Target, a cytochrome c5 family protein from Gammaproteobacteria: MGTTALMVLALGAGGCSRQETAAAQPPHPGEAIYLRSCFSCHASGTAGAPKVGDAEAWAVRIEKGRDALLATTIEGILPAMPARGLCSDCTDEQLAQAIDYMIVASQPAPDDAAK

Starting antibody Fv, numbered sequentially along each chain: VH: QVQLQESGPGLVAPSQSLSITCTVSGFSLTLYALNWVRQPPGKGLEWLGMILWDDFTYYNSALKSRLSISKDNSKSQVFLKMNSLHTDDTARYYCARPSFMSFEYWGQGTTVTVSS VL: DIVLTQSPASLSASVGETVTITCRASGNIGNILAWYQQKQGKSPQLLVYYANRLADGVPSRFSGSGSGTQYSLKINSLQPDDFGSYYCQHFGPNITFGGGTKLEIK

Predicted complex (target, then binder):
Amino acid sequence: MGTTALMVLALGAGGCSRQETAAAQPPHPGEAIYLRSCFSCHASGTAGAPKVGDAEAWAVRIEKGRDALLATTIEGILPAMPARGLCSDCTDEQLAQAIDYMIVASQPAPDDAAK
Amino acid sequence: QVQLQESGPGLVAPSQSLSITCTVSGFSLTLYALNWVRQPPGKGLEWLGMILWDDFTYYNSALKSRLSISKDNSKSQVFLKMNSLHTDDTARYYCARPSFMSFEYWGQGTTVTVSS
Amino acid sequence: DIVLTQSPASLSASVGETVTITCRASGNIGNILAWYQQKQGKSPQLLVYYANRLADGVPSRFSGSGSGTQYSLKINSLQPDDFGSYYCQHFGPNITFGGGTKLEIK
Repeated sequence: MGTTALMVLALGAGGCSRQETAAAQPPHPGEAIYLRSCFSCHASGTAGAPKVGDAEAWAVRIEKGRDALLATTIEGILPAMPARGLCSDCTDEQLAQAIDYMIVASQPAPDDAAK
Repeated sequence: QVQLQESGPGLVAPSQSLSITCTVSGFSLTLYALNWVRQPPGKGLEWLGMILWDDFTYYNSALKSRLSISKDNSKSQVFLKMNSLHTDDTARYYCARPSFMSFEYWGQGTTVTVSS
Repeated sequence: DIVLTQSPASLSASVGETVTITCRASGNIGNILAWYQQKQGKSPQLLVYYANRLADGVPSRFSGSGSGTQYSLKINSLQPDDFGSYYCQHFGPNITFGGGTKLEIK
């Protein structure tokens, strides 16, 4: 007689979600992927990459929506931004997490955003 | 609870190599980067380098030829090696974990004196 | 590489005063500027990240501001525990610190 142990990870809708805003202190899950795959270009602005932390440059990109940014990252933007940011072994979810990290870092403070 | 603790040799002769260990707890080196920063006595802070979750490294460009950062994930340890020591390398050496493109967690630091 | 220039290098002030420390970047660094406090003999402690966001546990009398190449740390109503050194930092490919500002009691 075989025994099957099924571990079910219970994911509460509102309780397990990652915040995509610039509110909380906990380390962002996309930080590791950002540092490995995105940092060399997006920290310095190499080849016209929008610099992380430049809220004006990123506001235009953020307005297009997260799904559009992910699609652009997956396809790349020739010639300056390679497909998937050269992370061929990253999952789409990992790329989305790196994008979320760049968005959080590139939004203005709440009182600045009210202007 | 995130904790970092450096251990090093204390006193080292010039022209020799420095080896320092950072032991971490409360997080996994398979998920997070770790940085080395030093501070000469009475002077400011100088970043040395960073090792990522997958062993990829970034180094301070002025010191890169003398530095090596490695780690052992199973022991929760990160290692700094610096070759060809000068008396100018006398400093307190810190490890630090980045968060929010800044260093939220620091070790206590360990003092290394380079002297004959 | 970004060079950060802090001013003043040293500053004397009394308890209860308000002080401002500045950090100038050699190029546009956007929001990616942090501030640290270091008391003598201790490790640096993060005060501000993303230019103007307070780290957990930091009193609200500290505030960061600035954008582009000019940044400030303001300390309102100085307390005895605020005296020490302050550093700005940019998280770029070559991570850099300012030269520091020593804040001394008058």

All structures and binding outcomes here are in silico predictions, not measurements.

## Mutant 1

Heavy-chain L31D and S99L were combined with light-chain N52S. Leu31 and Ser99 had only grazed target Ala32 and Glu31, respectively, while Asn52 hydrogen-bonded to target Asp112. Against the starting design, the mutant likely tied on binding, and it was not kept.

Asp31 made no steady contact, Leu99 brushed target His28 and Glu31, and Ser52 brushed target Ala109 and Pro110. The lost hydrogen bond was apparently worth little, unless another mutation offset it.

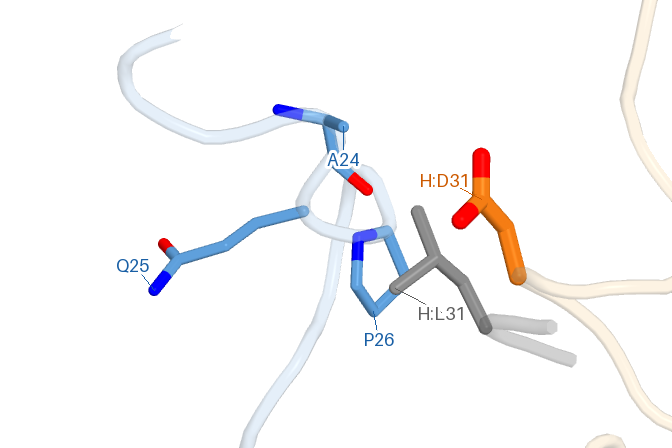
Heavy-chain L31D near target Ala24, Gln25 and Pro26, with the old side chain gray, the new one orange and target residues blue. The close-ups each come from a single predicted structure, whose polar contacts are dashed; the discussion ignores those that don't recur across predictions.

## Mutant 2

Heavy-chain S99K was made with light-chain N28E and G92L. Ser99 lay lightly against target Glu31, the Asn28 backbone hydrogen-bonded to target Lys51, and Gly92 grazed target Phe39. The set sharply weakened predicted binding, so the starting design remained the current lead.

No reliable pose emerged. Lys99 and Glu28 each put an opposite charge near a charged target residue, but that was evidently not enough, and the cause of the loss was unresolved.

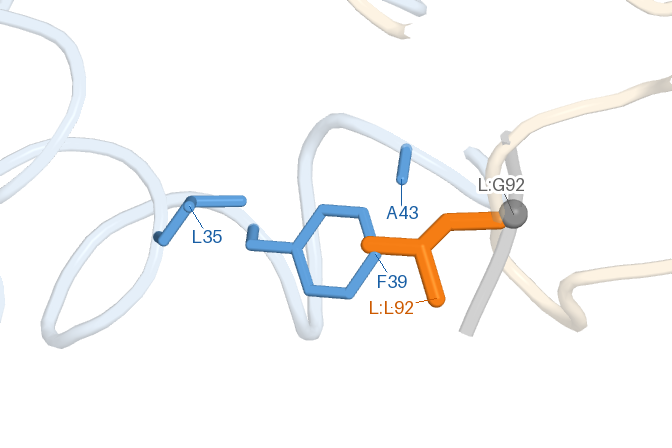
Light-chain G92L overlaid on the lead's pose, with target Leu35, Phe39 and Ala43.

## Mutant 3

The mutations were heavy-chain L52Q and W53M and light-chain P93V. In CDR-H2, Leu52 packed against target Leu35 and Arg36, and Trp53 lay on target Ala32 and Arg36, hydrogen-bonding to the Ala32 backbone. Pro93 rested on target Ala43 and Ser44. With these mutations, predicted affinity fell steeply.

The model could not place the antibody with confidence. All three positions faced one helical stretch of the target, and a polar glutamine against its Leu35 was one plausible cost.

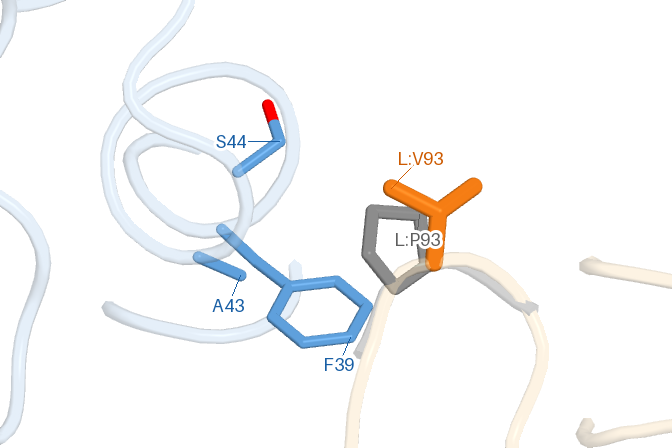
Light-chain P93V superposed on the lead's pose, beside target Phe39, Ala43 and Ser44.

## Mutant 4

The light chain received G30V, Y49E and G92A. Gly30 grazed target Gly53 and Asp54, framework Tyr49 had no steady target contact, and Gly92 just reached target Phe39. The complex was predicted to bind far less tightly than the current lead.

Its pose was uncertain, and the sparse original contacts did not explain the loss. Valine may have strained CDR-L1, since glycine allows backbone angles that branched residues resist.

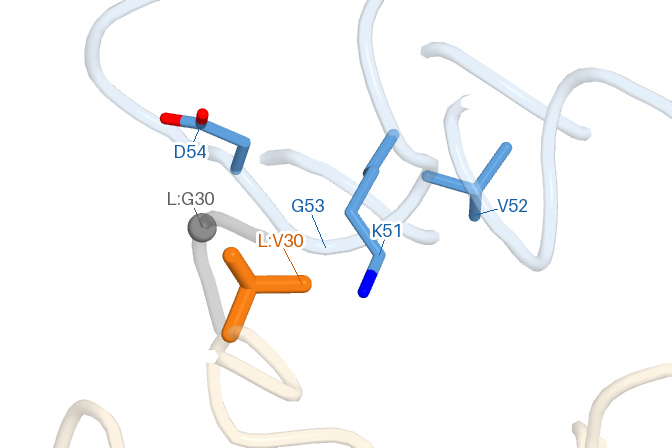
Light-chain G30V beside the target loop from Lys51 to Asp54.

## Mutant 5

Heavy-chain S99L was joined by light-chain I32V and P93L. Ser99 skimmed target Glu31, Ile32 packed against target Val52 and Gly53, and Pro93 against target Ala43 and Ser44. Predicted binding was about equal to that of the current lead, which stayed in place.

The pose shifted. Leu99 settled on target Pro27 and Leu93 on target Phe39 and Ser40, while the shorter Val32 kept only slight contact with its loop. New nonpolar packing may have balanced what was given up.

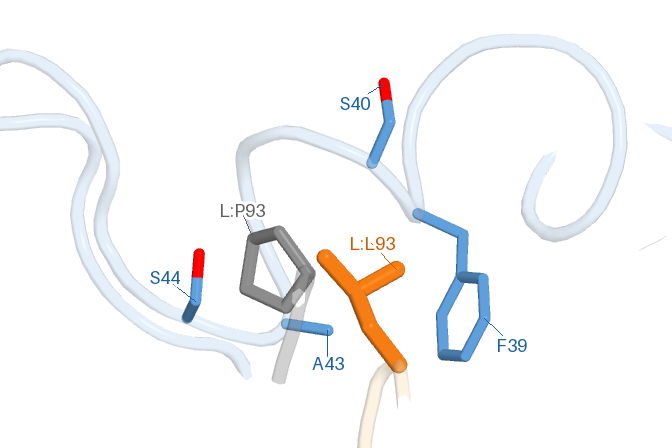
Light-chain P93L with target Phe39, Ser40, Ala43 and Ser44.

## Mutant 6

Heavy-chain Y58M was combined with light-chain F91W and G92L. Tyr58 hydrogen-bonded to the backbone of target Leu35 and packed on target Phe39. Phe91 covered the same pair, and Gly92 grazed Phe39. Together, the mutations were a major setback for predicted binding.

No dependable pose was found. Methionine lacked tyrosine's ring and hydroxyl, and both light-chain residues grew, so the fit around target Phe39 may have been disturbed from both sides.

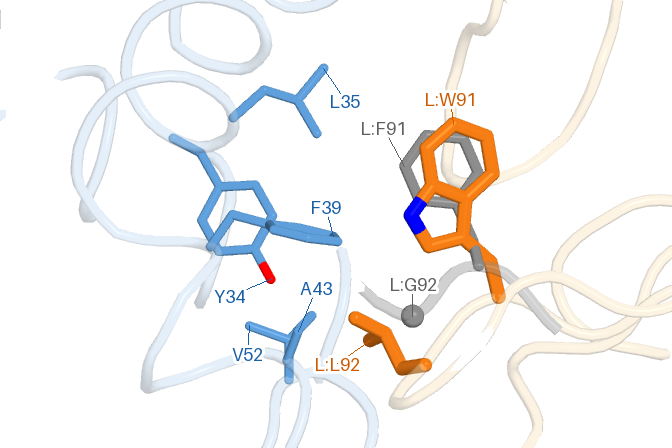
Light-chain F91W and G92L with target Tyr34, Leu35, Phe39, Ala43 and Val52.

## Mutant 7

This mutant carried heavy-chain L52Y and light-chain N28K and G92M. Leu52 sat on target Leu35 and Arg36, the Asn28 backbone bonded to target Lys51, and Gly92 lightly met target Phe39. Against the current lead, it likely lost on binding by a wide margin.

The complex had no well-defined arrangement. Tyrosine may have crowded the helix, or Lys28 may have been repelled by target Lys51, but the effects could not be separated.

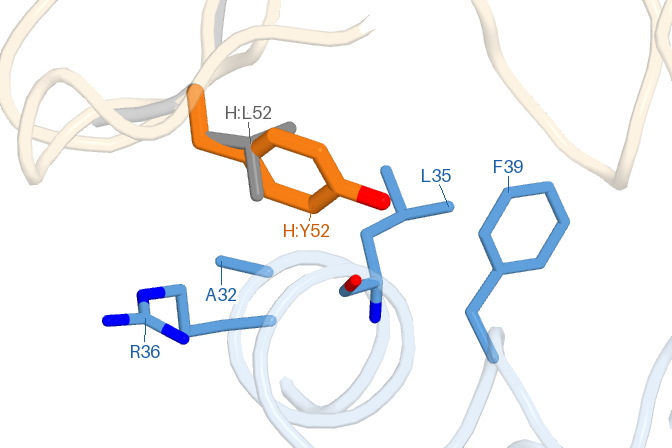
Heavy-chain L52Y laid onto the lead's pose, with target Ala32, Leu35, Arg36 and Phe39.

## Mutant 8

The heavy chain took L31E, F56N and Y58W. Leu31 grazed target Ala32, Phe56 packed along target Arg36, and Tyr58 engaged the target's Leu35 backbone and Phe39 ring. The combination greatly weakened modelled binding.

No trustworthy pose remained. Asparagine offered little surface to cover the arginine, and tryptophan probably could not put a hydrogen-bond donor where the tyrosine hydroxyl had been.

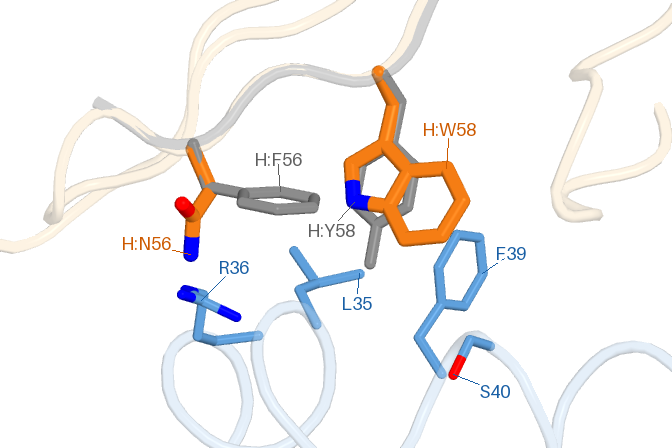
Heavy-chain Y58W and F56N overlaid on the lead's pose, with target Leu35, Arg36, Phe39 and Ser40.

## Mutant 9

Heavy-chain F100Y was made with light-chain I29E and Y49Q. Phe100 packed against target Gln25, Ile29 skimmed target Lys51, and Tyr49 made no lasting target contact. In this variant, expected affinity dropped sharply.

The model settled on no clear pose. Light-chain residue 29 commonly points inward to anchor CDR-L1, so a charge there may have unsettled the loop. This was also the second large loss involving light-chain Tyr49, which might have had a supporting role.

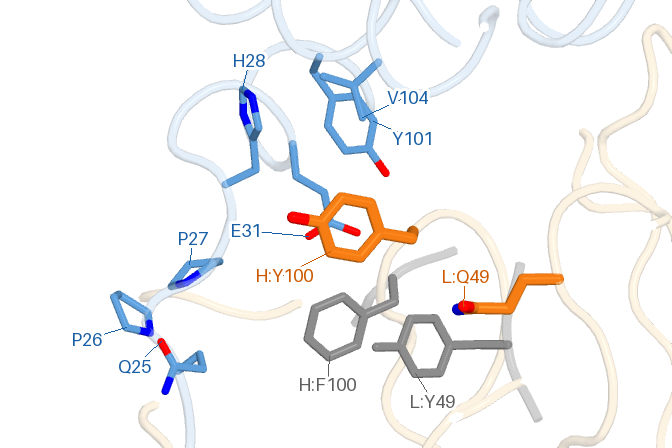
Heavy-chain F100Y and light-chain Y49Q with target Gln25, Pro27, Glu31, Tyr101 and Val104.

## Mutant 10

Heavy-chain D54L was tested alone. Asp54, in CDR-H2, packed against target Arg36 and formed a salt bridge with it. The complex was computed to bind much less tightly than the current lead.

The pose became unreliable, and here a single mutation was responsible. Leucine, though similar in shape to aspartate, cannot pair with a positive charge, which suggested that the salt bridge helped hold the antibody on this helix.

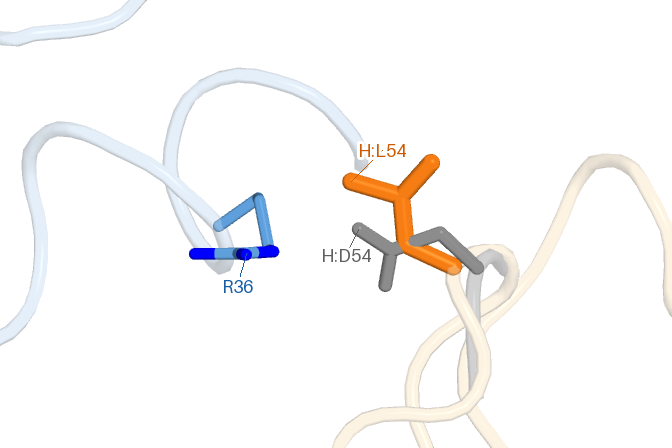
Heavy-chain D54L superposed on the lead's pose, next to target Arg36.

## Mutant 11

Heavy-chain D54S accompanied light-chain D56Y and F91M. Asp54 paired with target Arg36, Asp56 lay against target Gln25, and Phe91 packed on target Leu35 and Phe39. Binding was likely far worse than that of the current lead.

Again the antibody could not be placed reliably. The loss with polar but uncharged serine fitted a need for negative charge opposite target Arg36, although the light-chain mutations could have contributed.

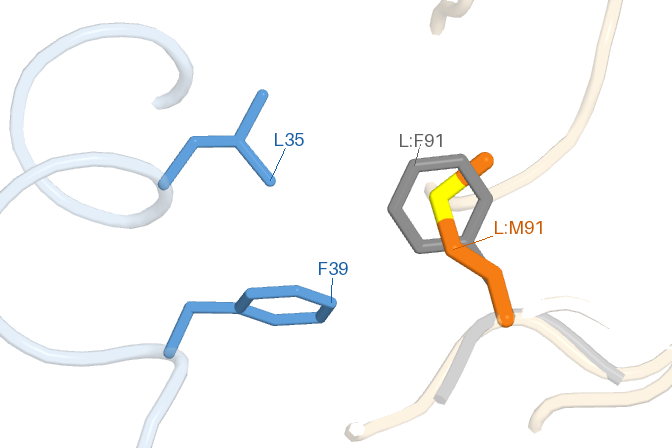
Light-chain F91M laid onto the lead's pose, with target Leu35 and Phe39.

## Mutant 12

Light-chain G92S was the only mutation. Gly92, in CDR-L3, made just glancing contact with target Phe39. Introduced into the current lead, G92S was an improvement for predicted binding, and it was carried forward.

Ser92 packed against target Ala43, and the pose shifted. Heavy-chain Phe100 gained packing on target Tyr101, Val104 and Ala105. Packing was lost between heavy-chain Asp54 and target Arg36, heavy-chain Met101 and target Tyr34, and light-chain Pro93 and target Ala43.

The small side chain may have filled a gap and reseated CDR-H3 favorably. Alanine, leucine and methionine had been tried here only alongside other mutations, so their losses did not establish a size limit.

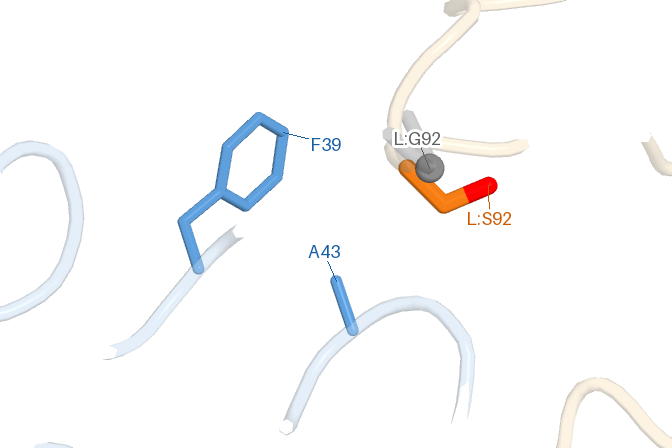
Light-chain G92S with target Phe39 and Ala43.

## Mutant 13

Heavy-chain F56W and M101W were combined with light-chain Y50S. Phe56 lay along target Arg36, and Met101 packed on target Val52 and Tyr101. Tyr50 covered target Ala105 and Ala109 and hydrogen-bonded to the target backbone at Ala105 and Gln107. Against the current lead, the mutant likely lost heavily on binding.

No convincing pose formed. Rigid tryptophan may not have fitted where flexible methionine had, and serine gave up the broad face of light-chain Tyr50.

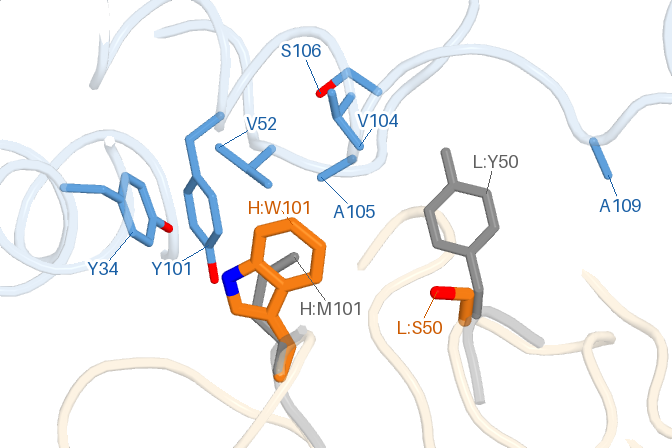
Heavy-chain M101W and light-chain Y50S with target Tyr34, Val52, Tyr101, Val104, Ala105 and Ala109.

## Mutant 14

Heavy-chain W53Q was made with light-chain Y50W and N52Y. In the current lead, Trp53 packed on target Ala32 and Asn52 only brushed target Ala109. Tyr50 lay on target Ala105 and Ala109, with hydrogen bonds to the target backbone. The set improved predicted binding and became the current lead.

The pose moved again. Gln53 kept the contact with target Ala32, Trp50 packed on target Val104 and Ala105, and Tyr52 on target Ala109 and Ala113. Heavy-chain Met101 regained target Tyr34, and light-chain Asn31 hydrogen-bonded to the target Gln107 backbone, while heavy-chain Phe100 left target Val104 and Ala105.

Broad rings plausibly suited this alanine-rich surface well enough to offset Tyr50's lost hydrogen bonds, though no mutation could be credited alone.

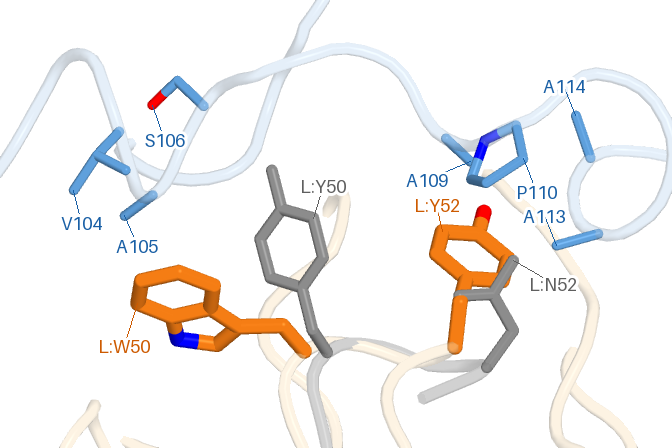
Light-chain Y50W and N52Y with target Val104, Ala105, Ala109, Pro110 and Ala113.

## Mutant 15

The mutations were heavy-chain Y58H and light-chain N28D and S92L. Tyr58 engaged the target's Leu35 backbone and Phe39, and Ser92 packed on target Ala43. Asn28 now hydrogen-bonded to target Asp54, besides its backbone bond to target Lys51. With these mutations, predicted affinity fell a long way.

His58 kept both of tyrosine's contacts, and Leu92 packed on target Ala43 and Ser44. Asp28 retained the backbone bond but set a negative charge beside target Asp54, and heavy-chain Phe100 lost target Tyr101. Replacing a hydrogen bond with charge repulsion was the likeliest cost.

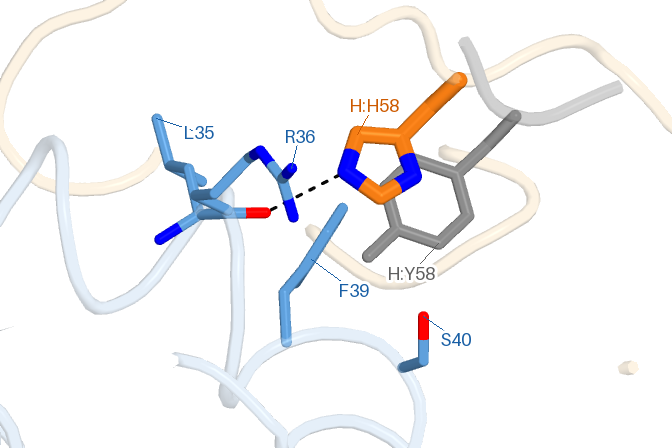
Heavy-chain Y58H with target Leu35, Arg36, Phe39 and Ser40.

## Mutant 16

Heavy-chain L52Q was combined with light-chain F91W and S92L. Leu52 packed on target Leu35 and Arg36, Phe91 on target Leu35 and Phe39, and Ser92 on target Ala43. The complex was expected to bind far less tightly than the current lead.

Its pose was unresolved. Leu92 had been accommodated in mutant 15, so suspicion fell more on the two residues covering target Leu35, one made polar and the other bulkier.

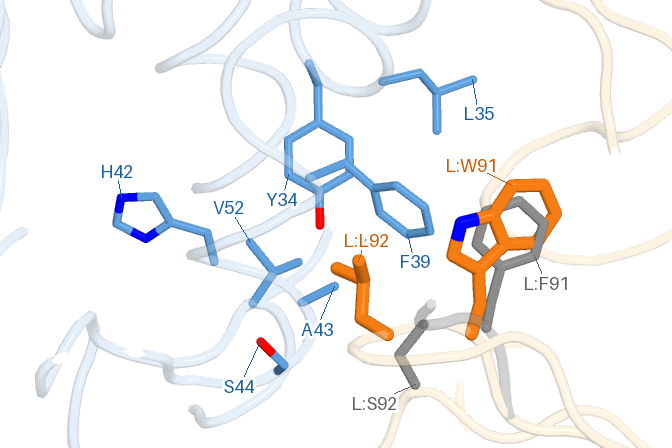
Light-chain S92L and F91W overlaid on the lead's pose, with target Leu35, Phe39, Ala43 and Ser44.

## Mutant 17

Heavy-chain Y32I and Y105N were made with light-chain I32L. Tyr32 packed on target Pro27 and hydrogen-bonded to the target Gln25 backbone, Tyr105 grazed target Ala23, and Ile32 rested on target Val52 and Gly53. Binding was likely worse than that of the current lead, which was retained.

Heavy-chain Ile32 still reached target Pro27 but had no hydroxyl for the hydrogen bond, and Asn105 made no steady contact. Light-chain Leu32 kept both its partners, so the missing hydrogen bond seemed the most probable cause.

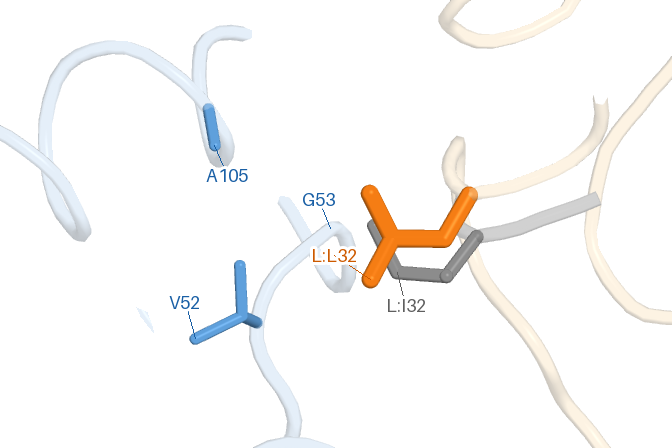
Light-chain I32L with target Val52, Gly53 and Ala105.

## Mutant 18

CDR-H3 received heavy-chain P98L, F100L and Y105R. Pro98 had no steady target contact, and Tyr105 skimmed target Ala23. Phe100 packed on target Tyr101, and its backbone hydrogen-bonded to target Glu31. The set was an improvement for predicted binding and was kept.

Leu98 packed against target Leu35. Leu100 held the backbone bond but no longer packed on target Tyr101, Arg105 only brushed target Ala22, and heavy-chain Met101 gained target Ala105. Extra nonpolar cover on Leu35 was a plausible source of the gain, though it was not tested alone.

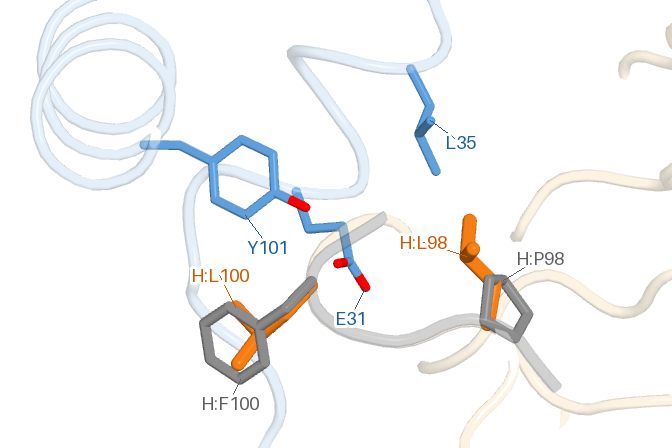
Heavy-chain F100L and P98L with target Glu31, Leu35 and Tyr101.

## Final design

Mutant 18 was the best overall, with a confidently modelled interface and far better predicted binding than the start. It carried heavy-chain W53Q, P98L, F100L and Y105R and light-chain Y50W, N52Y and G92S.

Final sequence: VH: QVQLQESGPGLVAPSQSLSITCTVSGFSLTLYALNWVRQPPGKGLEWLGMILQDDFTYYNSALKSRLSISKDNSKSQVFLKMNSLHTDDTARYYCARLSLMSFERWGQGTTVTVSS VL: DIVLTQSPASLSASVGETVTITCRASGNIGNILAWYQQKQGKSPQLLVYWAYRLADGVPSRFSGSGSGTQYSLKINSLQPDDFGSYYCQHFSPNITFGGGTKLEIK

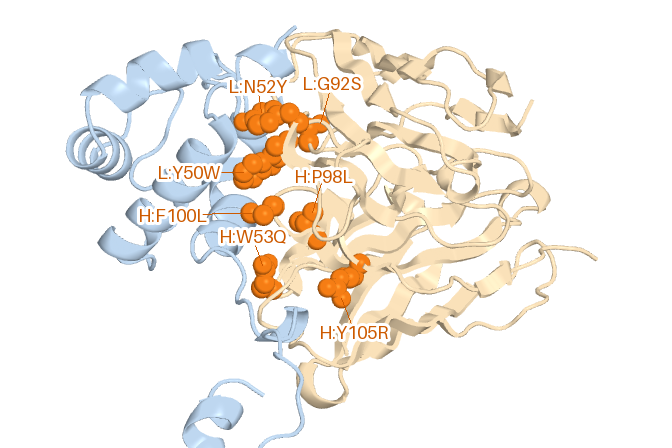
The whole final complex, with the target pale blue, the binder pale orange and side chains that differ from the start as orange spheres.

## What the predictions favored

The predictions favored nonpolar and aromatic cover over target Leu35 and Phe39, supplied by heavy-chain Met50, Leu52, Tyr58 and Leu98 and light-chain Phe91 and Pro93. Beside that patch, they favored an acidic residue at heavy-chain 54 for target Arg36, and serine over glycine at light-chain 92 against target Ala43. Only these two preferences rested on single mutations.

Elsewhere, the preferred design had flexible heavy-chain Met101 among target Tyr34, Val52, Tyr101 and Ala105, and large rings at light-chain 50 and 52 over the target's Val104 to Ala113 stretch. Heavy-chain Tyr32 and light-chain Asn28 and Asn31 provided hydrogen bonds to the target's loops, with light-chain Ile32 packed against target Val52 and Gly53.

The predictions argued against removing the charge opposite target Arg36. More tentatively, they disfavored an acid beside target Asp54, loss of the heavy-chain Tyr32 hydroxyl, and replacement of heavy-chain Leu52 or Tyr58 or light-chain Phe91.